Engineer: The starting design is a three-helix minibinder against a DUF4157 domain-containing protein from Chloroflexota.

Target: MNLRQAEIDWLRARGLVDSEVVLSKVRLHAGGPFGVYLRLTNHSALTTGYHIWFRNMALRHSASLLVHELVHVGQYQRIGALRFLARYLAETIRRRGYSRAHSLEAPAYARQRLARAVIREHGGPAA

Starting binder: MEELLDELFEIAEEMLEESPDEDEGRRRRMLEVLKRLREEAKRTGDGEPFLALLVHFIAINSANR

The predicted pose of the binder on its target:
């Protein structure tokens, strides 16, 4: 499924996604075998290139989580799949597991916090 | 890409089989889901999402050894 136009408009109007991110290429997925994997590893979502995989349909509609994963789409777009995956792997091992301070995760969490503040003050994307 | 994915799936399955026996139910469910994902990768012909998933799996399981 694609981003809804209401989501695109909200992301752009609120400055929640970098302008160079090609939102029309983004594809969203929820549930299925990928969803079971995410549940078993206690993850809400995973970004693979222009694909965002959500554990379930409810999390697909979390606007702040969407903003978080779109940061990863931007990282993939800028540095490429190979460098993204290599950096993720190397730093995860160095930090001995998942960390919010991870160089690829910290910016995504920061943007997610901004999105939460925007949602509290102005609401999320239209339904 | 298919040969790389097959090797990475084999590594992931071996890592699960070698893990401690503290949660056999969870290990069995994870092995089952990896098998389904391996079949899905063959069916779609698009390996990039599955490569990324496998790197993610290997990273989190290697970091805790």
């Amino acid at each position: 499924m694609n981003l809804r136009q209401a989501e695109i408009d909200w992301l752009r109007a609120r400055g929640l996604v970098d302008s160079e991110v090609v939102l029309s290429k983004v594809r969203l997925h929820a549930g299925g075998p990928f969803g079971v994997y995410l549940r078993l590893t206690n993850h809400s979502a995973l970004t693979t290139g222009y694909h965002i995989w959500f554990r379930n349909m409810a999390l697909r509609h979390s606007a702040s989580l969407l903003v978080h994963e779109l940061v990863h789409v931007g990282q993939y777009q800028r540095i490429g799949a190979l460098r993204f995956l290599a950096r993720y792997l190397a730093e995860t091992i160095r930090r001995r597991g998942y960390s919010r301070a991870h160089s690829l995760e910290a910016p995504a969490y920061a943007r997610q916090r901004l999105a939460r503040a925007v949602i509290r003050e102005h609401g999320g994307p239209a339904a | 890409m298919e040969e790389l994915l097959d090797e990475l799936f084999e590594i992931a399955e071996e890592m699960l089989e070698e893990s401690p026996d503290e949660d056999e139910g969870r290990r069995r469910r994870m092995l089952e889901v990896l098998k389904r994902l391996r079949e899905e990768a063959k069916r779609t012909g698009d390996g990039e999402p599955f490569l990324a998933l496998l790197v993610h799996f290997i990273a989190i399981n290697s970091a805790n050894r």

How does it sit?

Analyst: All structures and binding effects here are computed predictions, not laboratory measurements. The binder's second helix lays Met30, Val33 and Leu37 along the target helix bearing Phe34, Tyr37 and Leu40. Its third helix surrounds target Tyr37 with Leu53, His56 and Phe57, and also touches target Leu85, Tyr88 and Thr92. The best design so far is the parent of each mutant.

Engineer: Does the binder attach better with lysine in place of Arg26, valine in place of Leu37, alanine in place of Leu54 and isoleucine in place of Phe57?

Analyst: No, it is predicted to attach far less well, with no reliable placement. Leu37 and Phe57 cover target Phe34 and Tyr37 respectively, so shrinking them may leave gaps, but these mutations cannot be judged separately.

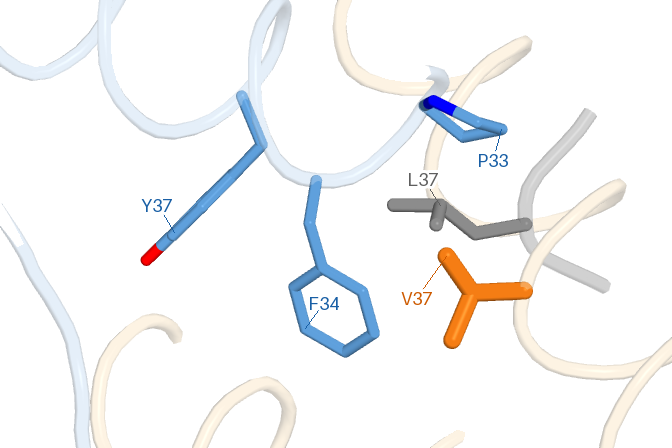
Valine in place of Leu37 near target Pro33, Phe34 and Tyr37, with the old side chain gray, the new orange and the target blue. These views use one predicted model apiece and draw its polar contacts as dashes; the discussion ignores those that don't recur across predictions.

Engineer: Is serine in place of Ala59 beneficial, detrimental or neutral?

Analyst: Neutral, by prediction. Alanine touches target Tyr88, Leu89 and Thr92, while serine keeps only Thr92. The site seems to tolerate a small polar group, but the parent stays.

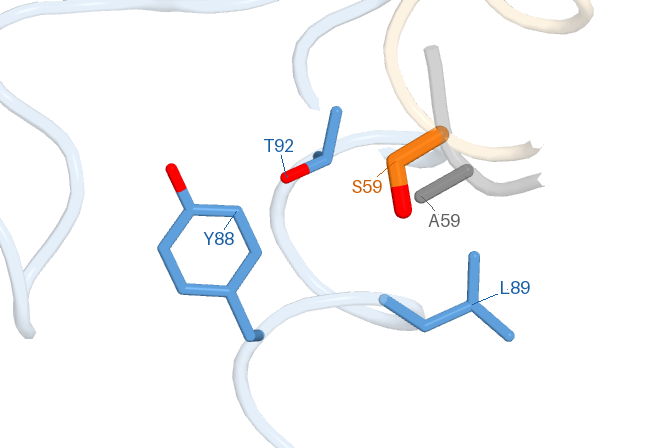
Serine in place of Ala59, with target Tyr88, Leu89 and Thr92.

Engineer: Does methionine in place of Phe57 tighten the hold?

Analyst: Seemingly not; the modelled grip loosens and the pose becomes uncertain. Phe57 rests against target Tyr37, and a flexible chain probably replaces its flat ring poorly.

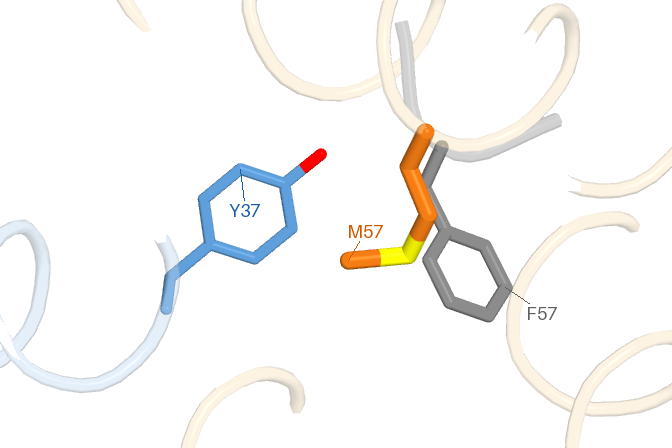
Methionine in place of Phe57, with target Tyr37.

Engineer: What comes of tryptophan in place of Leu37, histidine in place of Asp46, tyrosine in place of Leu51 and leucine in place of Ala59?

Analyst: A large reduction in predicted binding, without a dependable pose. Leu37, Leu51 and Ala59 already lie against the target, so bulkier replacements may crowd the interface.

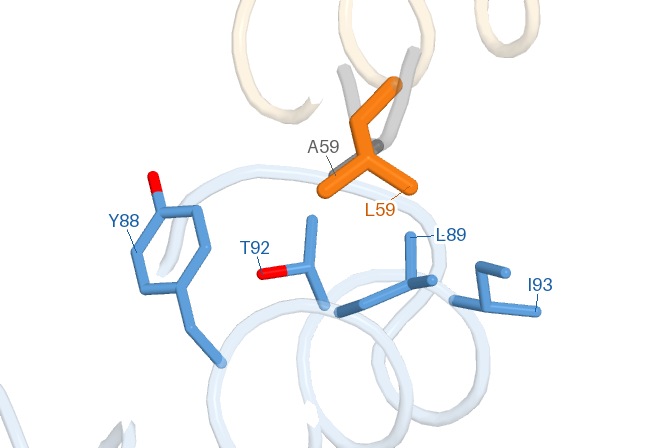
Leucine in place of Ala59, overlaid on the parent's pose, with target Tyr88, Leu89, Thr92 and Ile93.

Engineer: Does isoleucine in place of Phe57, alone, improve attachment?

Analyst: No, predicted attachment is far weaker, with no clear docking position. Isoleucine is also hydrophobic, which suggests that target Tyr37 needs the ring's shape. This mutation could by itself account for the first mutant's result.

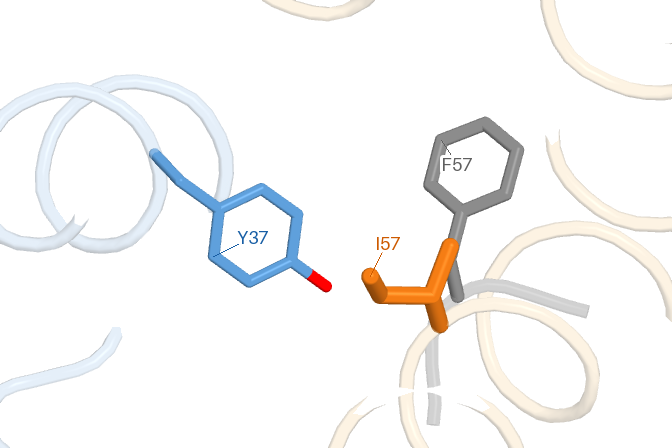
Isoleucine in place of Phe57, with target Tyr37.

Engineer: How would you label isoleucine in place of both Met30 and Glu48, serine in place of Ala59 and tyrosine in place of Ile60?

Analyst: Strongly beneficial in the prediction, so this becomes the parent. Ile48 packs against target Ala81 and Leu82, a nonpolar patch where glutamate made little contact. Tyr60 meets target His43 rather than Thr41, and Ser59 forms a backbone hydrogen bond with target Tyr98. Ile30 keeps target Leu40 but leaves Tyr37, which binder Leu34 now touches. No mutation can take sole credit, and Ser59 alone was neutral.

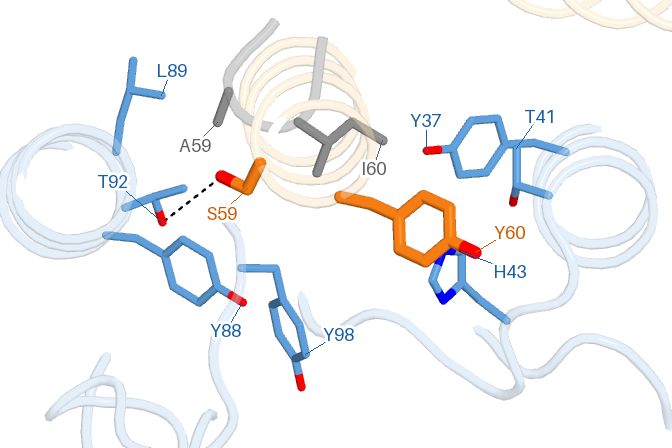
Serine in place of Ala59 and tyrosine in place of Ile60, with target Thr41, His43, Tyr88, Thr92 and Tyr98.

Engineer: Is the grip tighter with methionine in place of both Leu37 and Ile48, glutamate in place of Leu53 and valine in place of Phe57?

Analyst: Seemingly not; the computed grip is far looser and no pose is convincing. Leu53 nestles among target Phe34, Tyr37 and Leu46, where burying a charge should be costly. The Phe57 ring goes too, so blame is unclear.

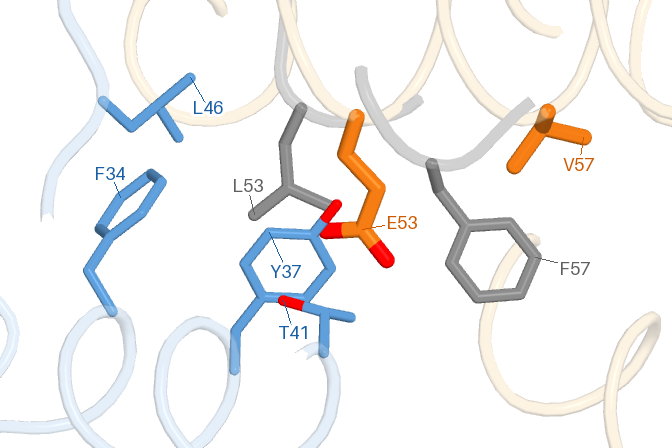
Glutamate in place of Leu53 and valine in place of Phe57, with target Phe34, Tyr37, Thr41 and Leu46.

Engineer: What follows from glutamate in place of Arg29, proline in place of Arg36, leucine in place of Ala63 and tyrosine in place of Arg65?

Analyst: A reduction in predicted binding. Position 36 loses target Pro33, position 63 loses target Tyr98, and binder Phe57 leaves target Thr41. Proline may also distort the second helix, though it is not tested alone.

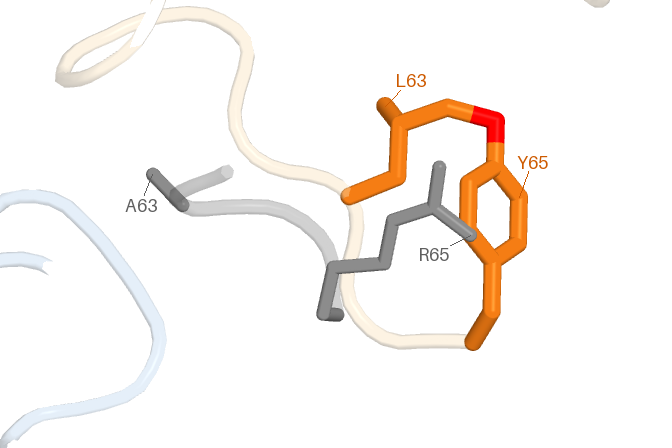
Leucine in place of Ala63 and tyrosine in place of Arg65, with the parent overlaid on the mutant's pose.

Engineer: Does it attach better with isoleucine in place of Ser62?

Analyst: Yes, it is predicted to attach better, and the mutation is kept. Serine only grazes target Arg96 and Gly97, whereas isoleucine packs against both. The added nonpolar contact with this loop apparently outweighs losing the hydrogen bond between binder Ser59 and target Tyr98.

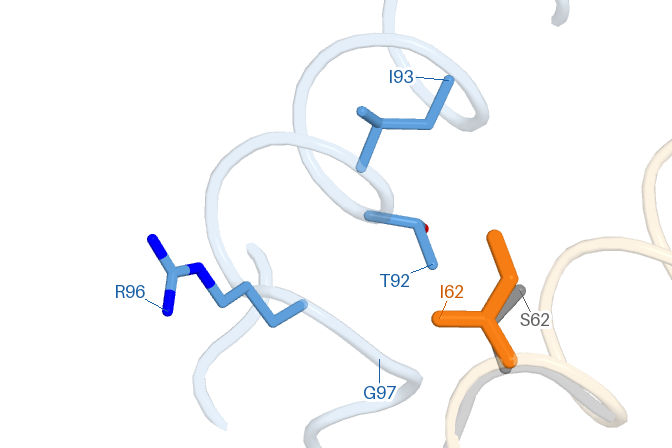
Isoleucine in place of Ser62, with target Thr92, Ile93, Arg96 and Gly97.

Engineer: Which label fits tryptophan in place of Arg36, tyrosine in place of Leu37, isoleucine in place of His56 and glutamine in place of Arg65?

Analyst: Strongly detrimental, as predicted. Ile56 still touches target His43 and Leu46 but cannot make histidine's hydrogen bond to target Tyr37. Positions 36 and 37 both lose target Pro33. Any of these losses may matter, and new contacts elsewhere do not compensate.

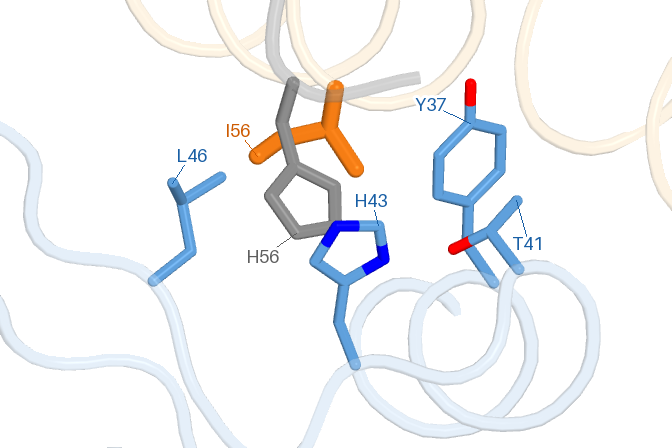
Isoleucine in place of His56, with target Tyr37, Thr41, His43 and Leu46.

Engineer: Does it hold more tightly with valine in place of Leu8, tyrosine in place of both Pro49 and Leu51, and tryptophan in place of Ile62?

Analyst: Seemingly not; the expected grip is much looser and the placement unreliable. Pro49 touches target Phe34, Leu51 target Leu85, and Ile62 the target's Arg96 loop. Large rings may overfill these sites.

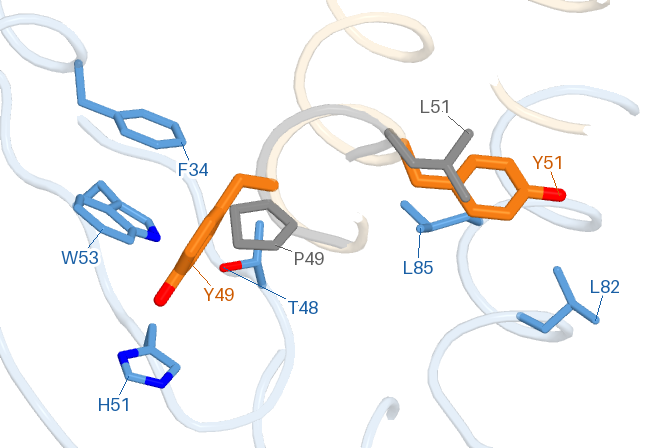
Tyrosine in place of both Pro49 and Leu51, with target Phe34, Trp53, Leu82 and Leu85.

Engineer: What is the outcome of methionine in place of Leu8, lysine in place of both Glu13 and Arg26, and glycine in place of Ala52?

Analyst: A predicted improvement, giving a new parent. Lys26 keeps arginine's hydrogen bond to the backbone of target Leu40 and also packs against that residue. Met8 brushes target Leu89, Lys13 makes no lasting contact, and Gly52 gives up most of alanine's packing on target Thr48 and Leu85. Glycine might let the helix settle closer, but the contacts do not establish the cause.

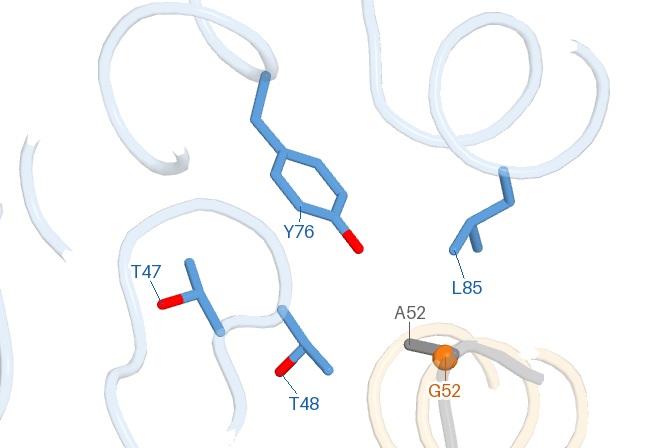
Glycine in place of Ala52, with target Thr47, Thr48, Tyr76 and Leu85.

Engineer: Is attachment better with valine in place of Ile48?

Analyst: No, it is predicted to be about as before, so Ile48 stays. Both branched side chains reach target Ala81, and the extra carbon seems dispensable.

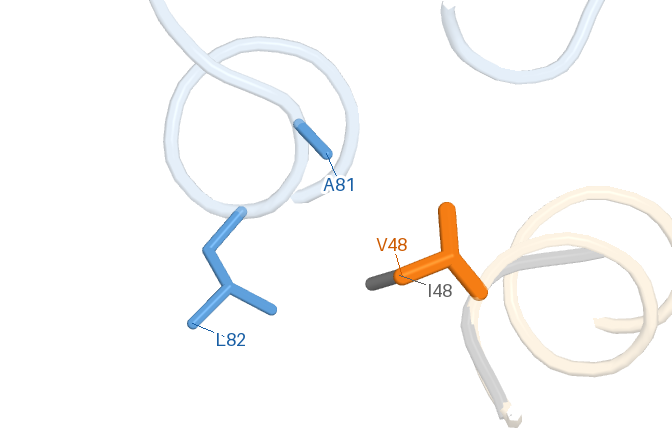
Valine in place of Ile48, with target Ala81 and Leu82.

Engineer: On this parent, is isoleucine in place of Phe57 beneficial, detrimental or neutral?

Analyst: Strongly detrimental in the model. Isoleucine still touches target Tyr37 but loses the backbone hydrogen bond to it, along with the packing on target Thr41. Binder Leu53 also leaves target Leu46, suggesting that the ring helps seat the whole helix.

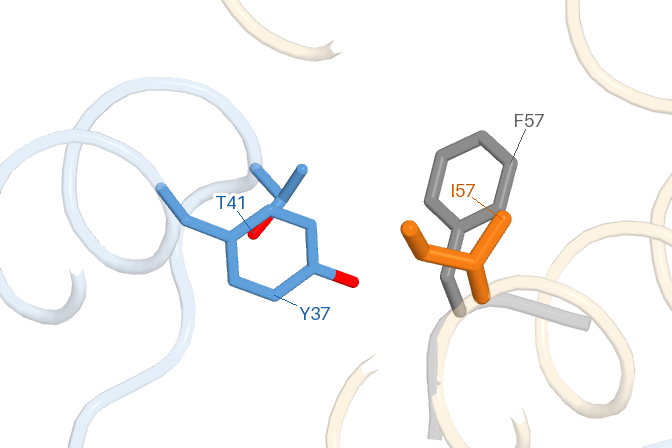
Isoleucine in place of Phe57, with target Tyr37 and Thr41.

Engineer: Does the hold tighten with lysine in place of Arg29, leucine in place of Ile30, alanine in place of Val33 and phenylalanine in place of Leu53?

Analyst: Seemingly not; the predicted grip loosens greatly. Phe53 adds contacts with target Leu38, Thr48 and Trp53, but Ala33 loses target Val36 and Phe57 loses target Thr41. The larger ring may wedge the surfaces apart, or alanine may leave a hollow.

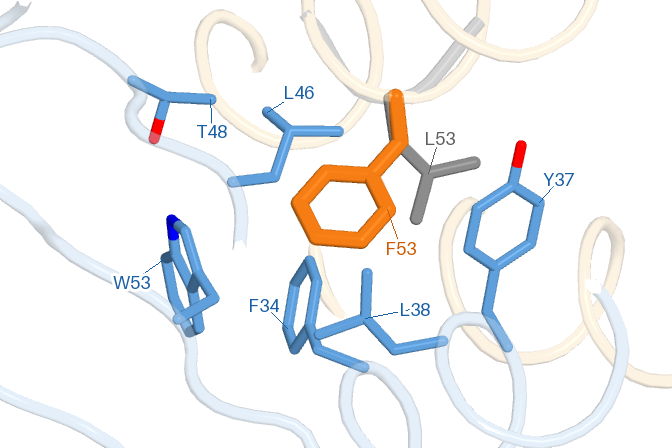
Phenylalanine in place of Leu53, with target Phe34, Tyr37, Leu38, Leu46, Thr48 and Trp53.

Engineer: What results from alanine in place of Pro49, tyrosine in place of Phe50, isoleucine in place of Leu51 and glutamine in place of Leu53?

Analyst: A large drop in computed binding, with no trustworthy pose. Pro49 and Leu53 both press on target Phe34, so shrinking one and making the other polar may undo that patch.

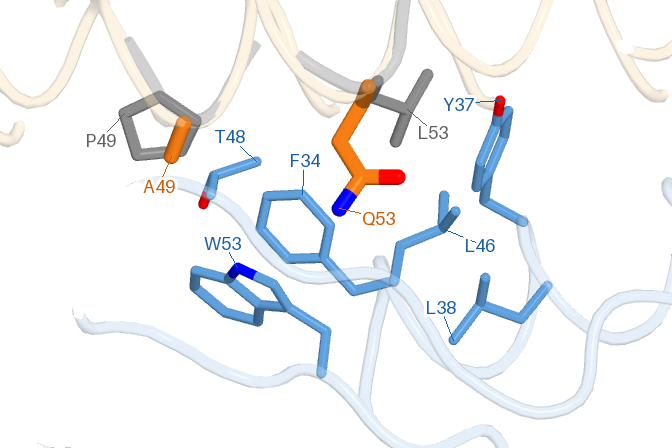
Glutamine in place of Leu53 and alanine in place of Pro49, with target Phe34, Tyr37, Leu46 and Trp53.

Engineer: Does valine in place of Ala63 make it attach better?

Analyst: No, predicted attachment is about the same. Alanine skims target Gly97 and Tyr98, and valine skims target Arg96. Binder Ile62 gains target Ile93 and binder Asn64 hydrogen-bonds to target Gly97, without evident benefit, so Ala63 remains.

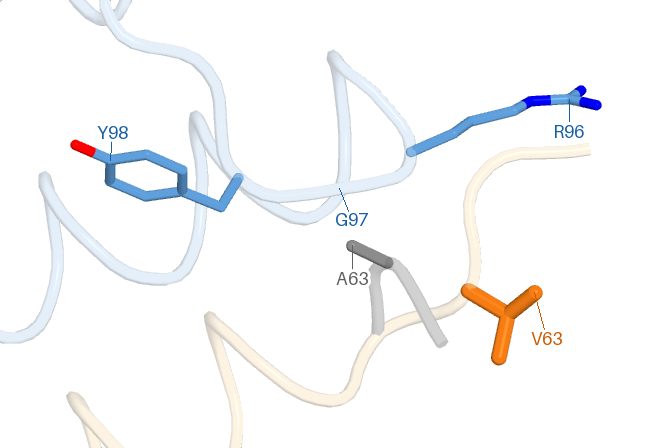
Valine in place of Ala63, with target Arg96, Gly97 and Tyr98.

Engineer: What label does glutamine in place of Leu53 get by itself?

Analyst: Strongly detrimental, by prediction, and the pose is unresolved. Glutamine is near leucine in size, so the likely problem is burying a polar amide among target Phe34, Tyr37 and Leu46.

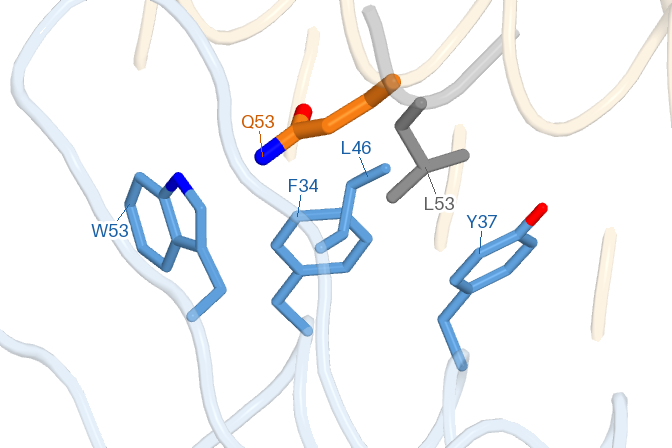
Glutamine in place of Leu53, with target Phe34, Tyr37, Leu46 and Trp53.

Engineer: Does it grip more tightly with valine in place of both Ile48 and Ala63, tryptophan in place of Gly52 and aspartate in place of Ile62?

Analyst: Seemingly not; the modelled grip is far weaker, with no settled pose. Each valine was neutral alone, which points toward the other mutations. Tryptophan probably lacks room beside target Thr48 and Leu85, and aspartate removes isoleucine's nonpolar surface.

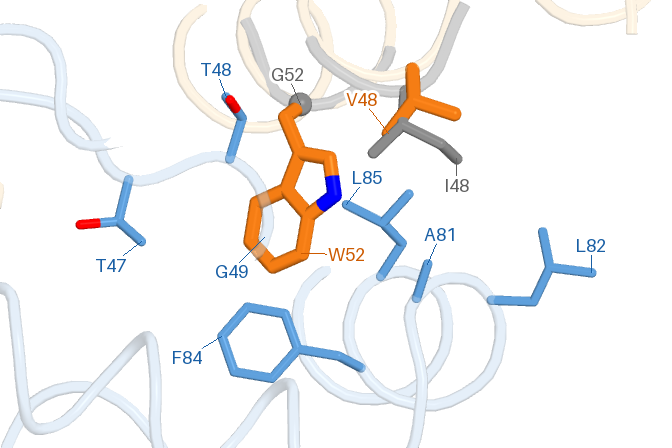
Tryptophan in place of Gly52 and valine in place of Ile48, with target Thr48, Ala81, Leu82 and Leu85.

Engineer: Which design comes out best?

Analyst: The current parent, carrying Met8, Lys13, Lys26, Ile30, Ile48, Gly52, Ser59, Tyr60 and Ile62. It is predicted to bind far better than the start, with a confidently modelled interface.

Best design: MEELLDEMFEIAKEMLEESPDEDEGKRRRILEVLKRLREEAKRTGDGIPFLGLLVHFISYNIANR

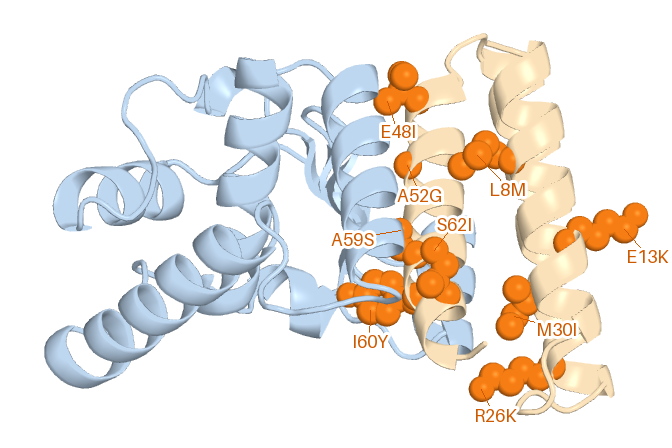
The whole final complex, with the target pale blue, the binder pale orange and side chains that differ from the start as orange spheres.

Engineer: So what does this target want from a binder?

Analyst: The predictions favor close packing around target Tyr37, with an aromatic ring at binder position 57 and a nonpolar leucine at 53. Both are supported by single mutations, as is isoleucine at 62 against target Arg96 and Gly97. Either isoleucine or valine suits position 48.

Evidence from combined mutations is less direct. It favors keeping the binder's hydrogen-bonding His56 and its nonpolar Val33, Leu37, Pro49 and Leu51, with small residues at 52 and 59. Binder Lys26 and Ile30 cover target Leu40, while Tyr60 ends up packing on target His43 and hydrogen-bonding to target Tyr98.

The predictions disfavor polar side chains at 53 and replacing the ring at 57 with an aliphatic chain. More tentatively, they argue against proline within the second helix and bulky rings at 37, 49, 51 or 52.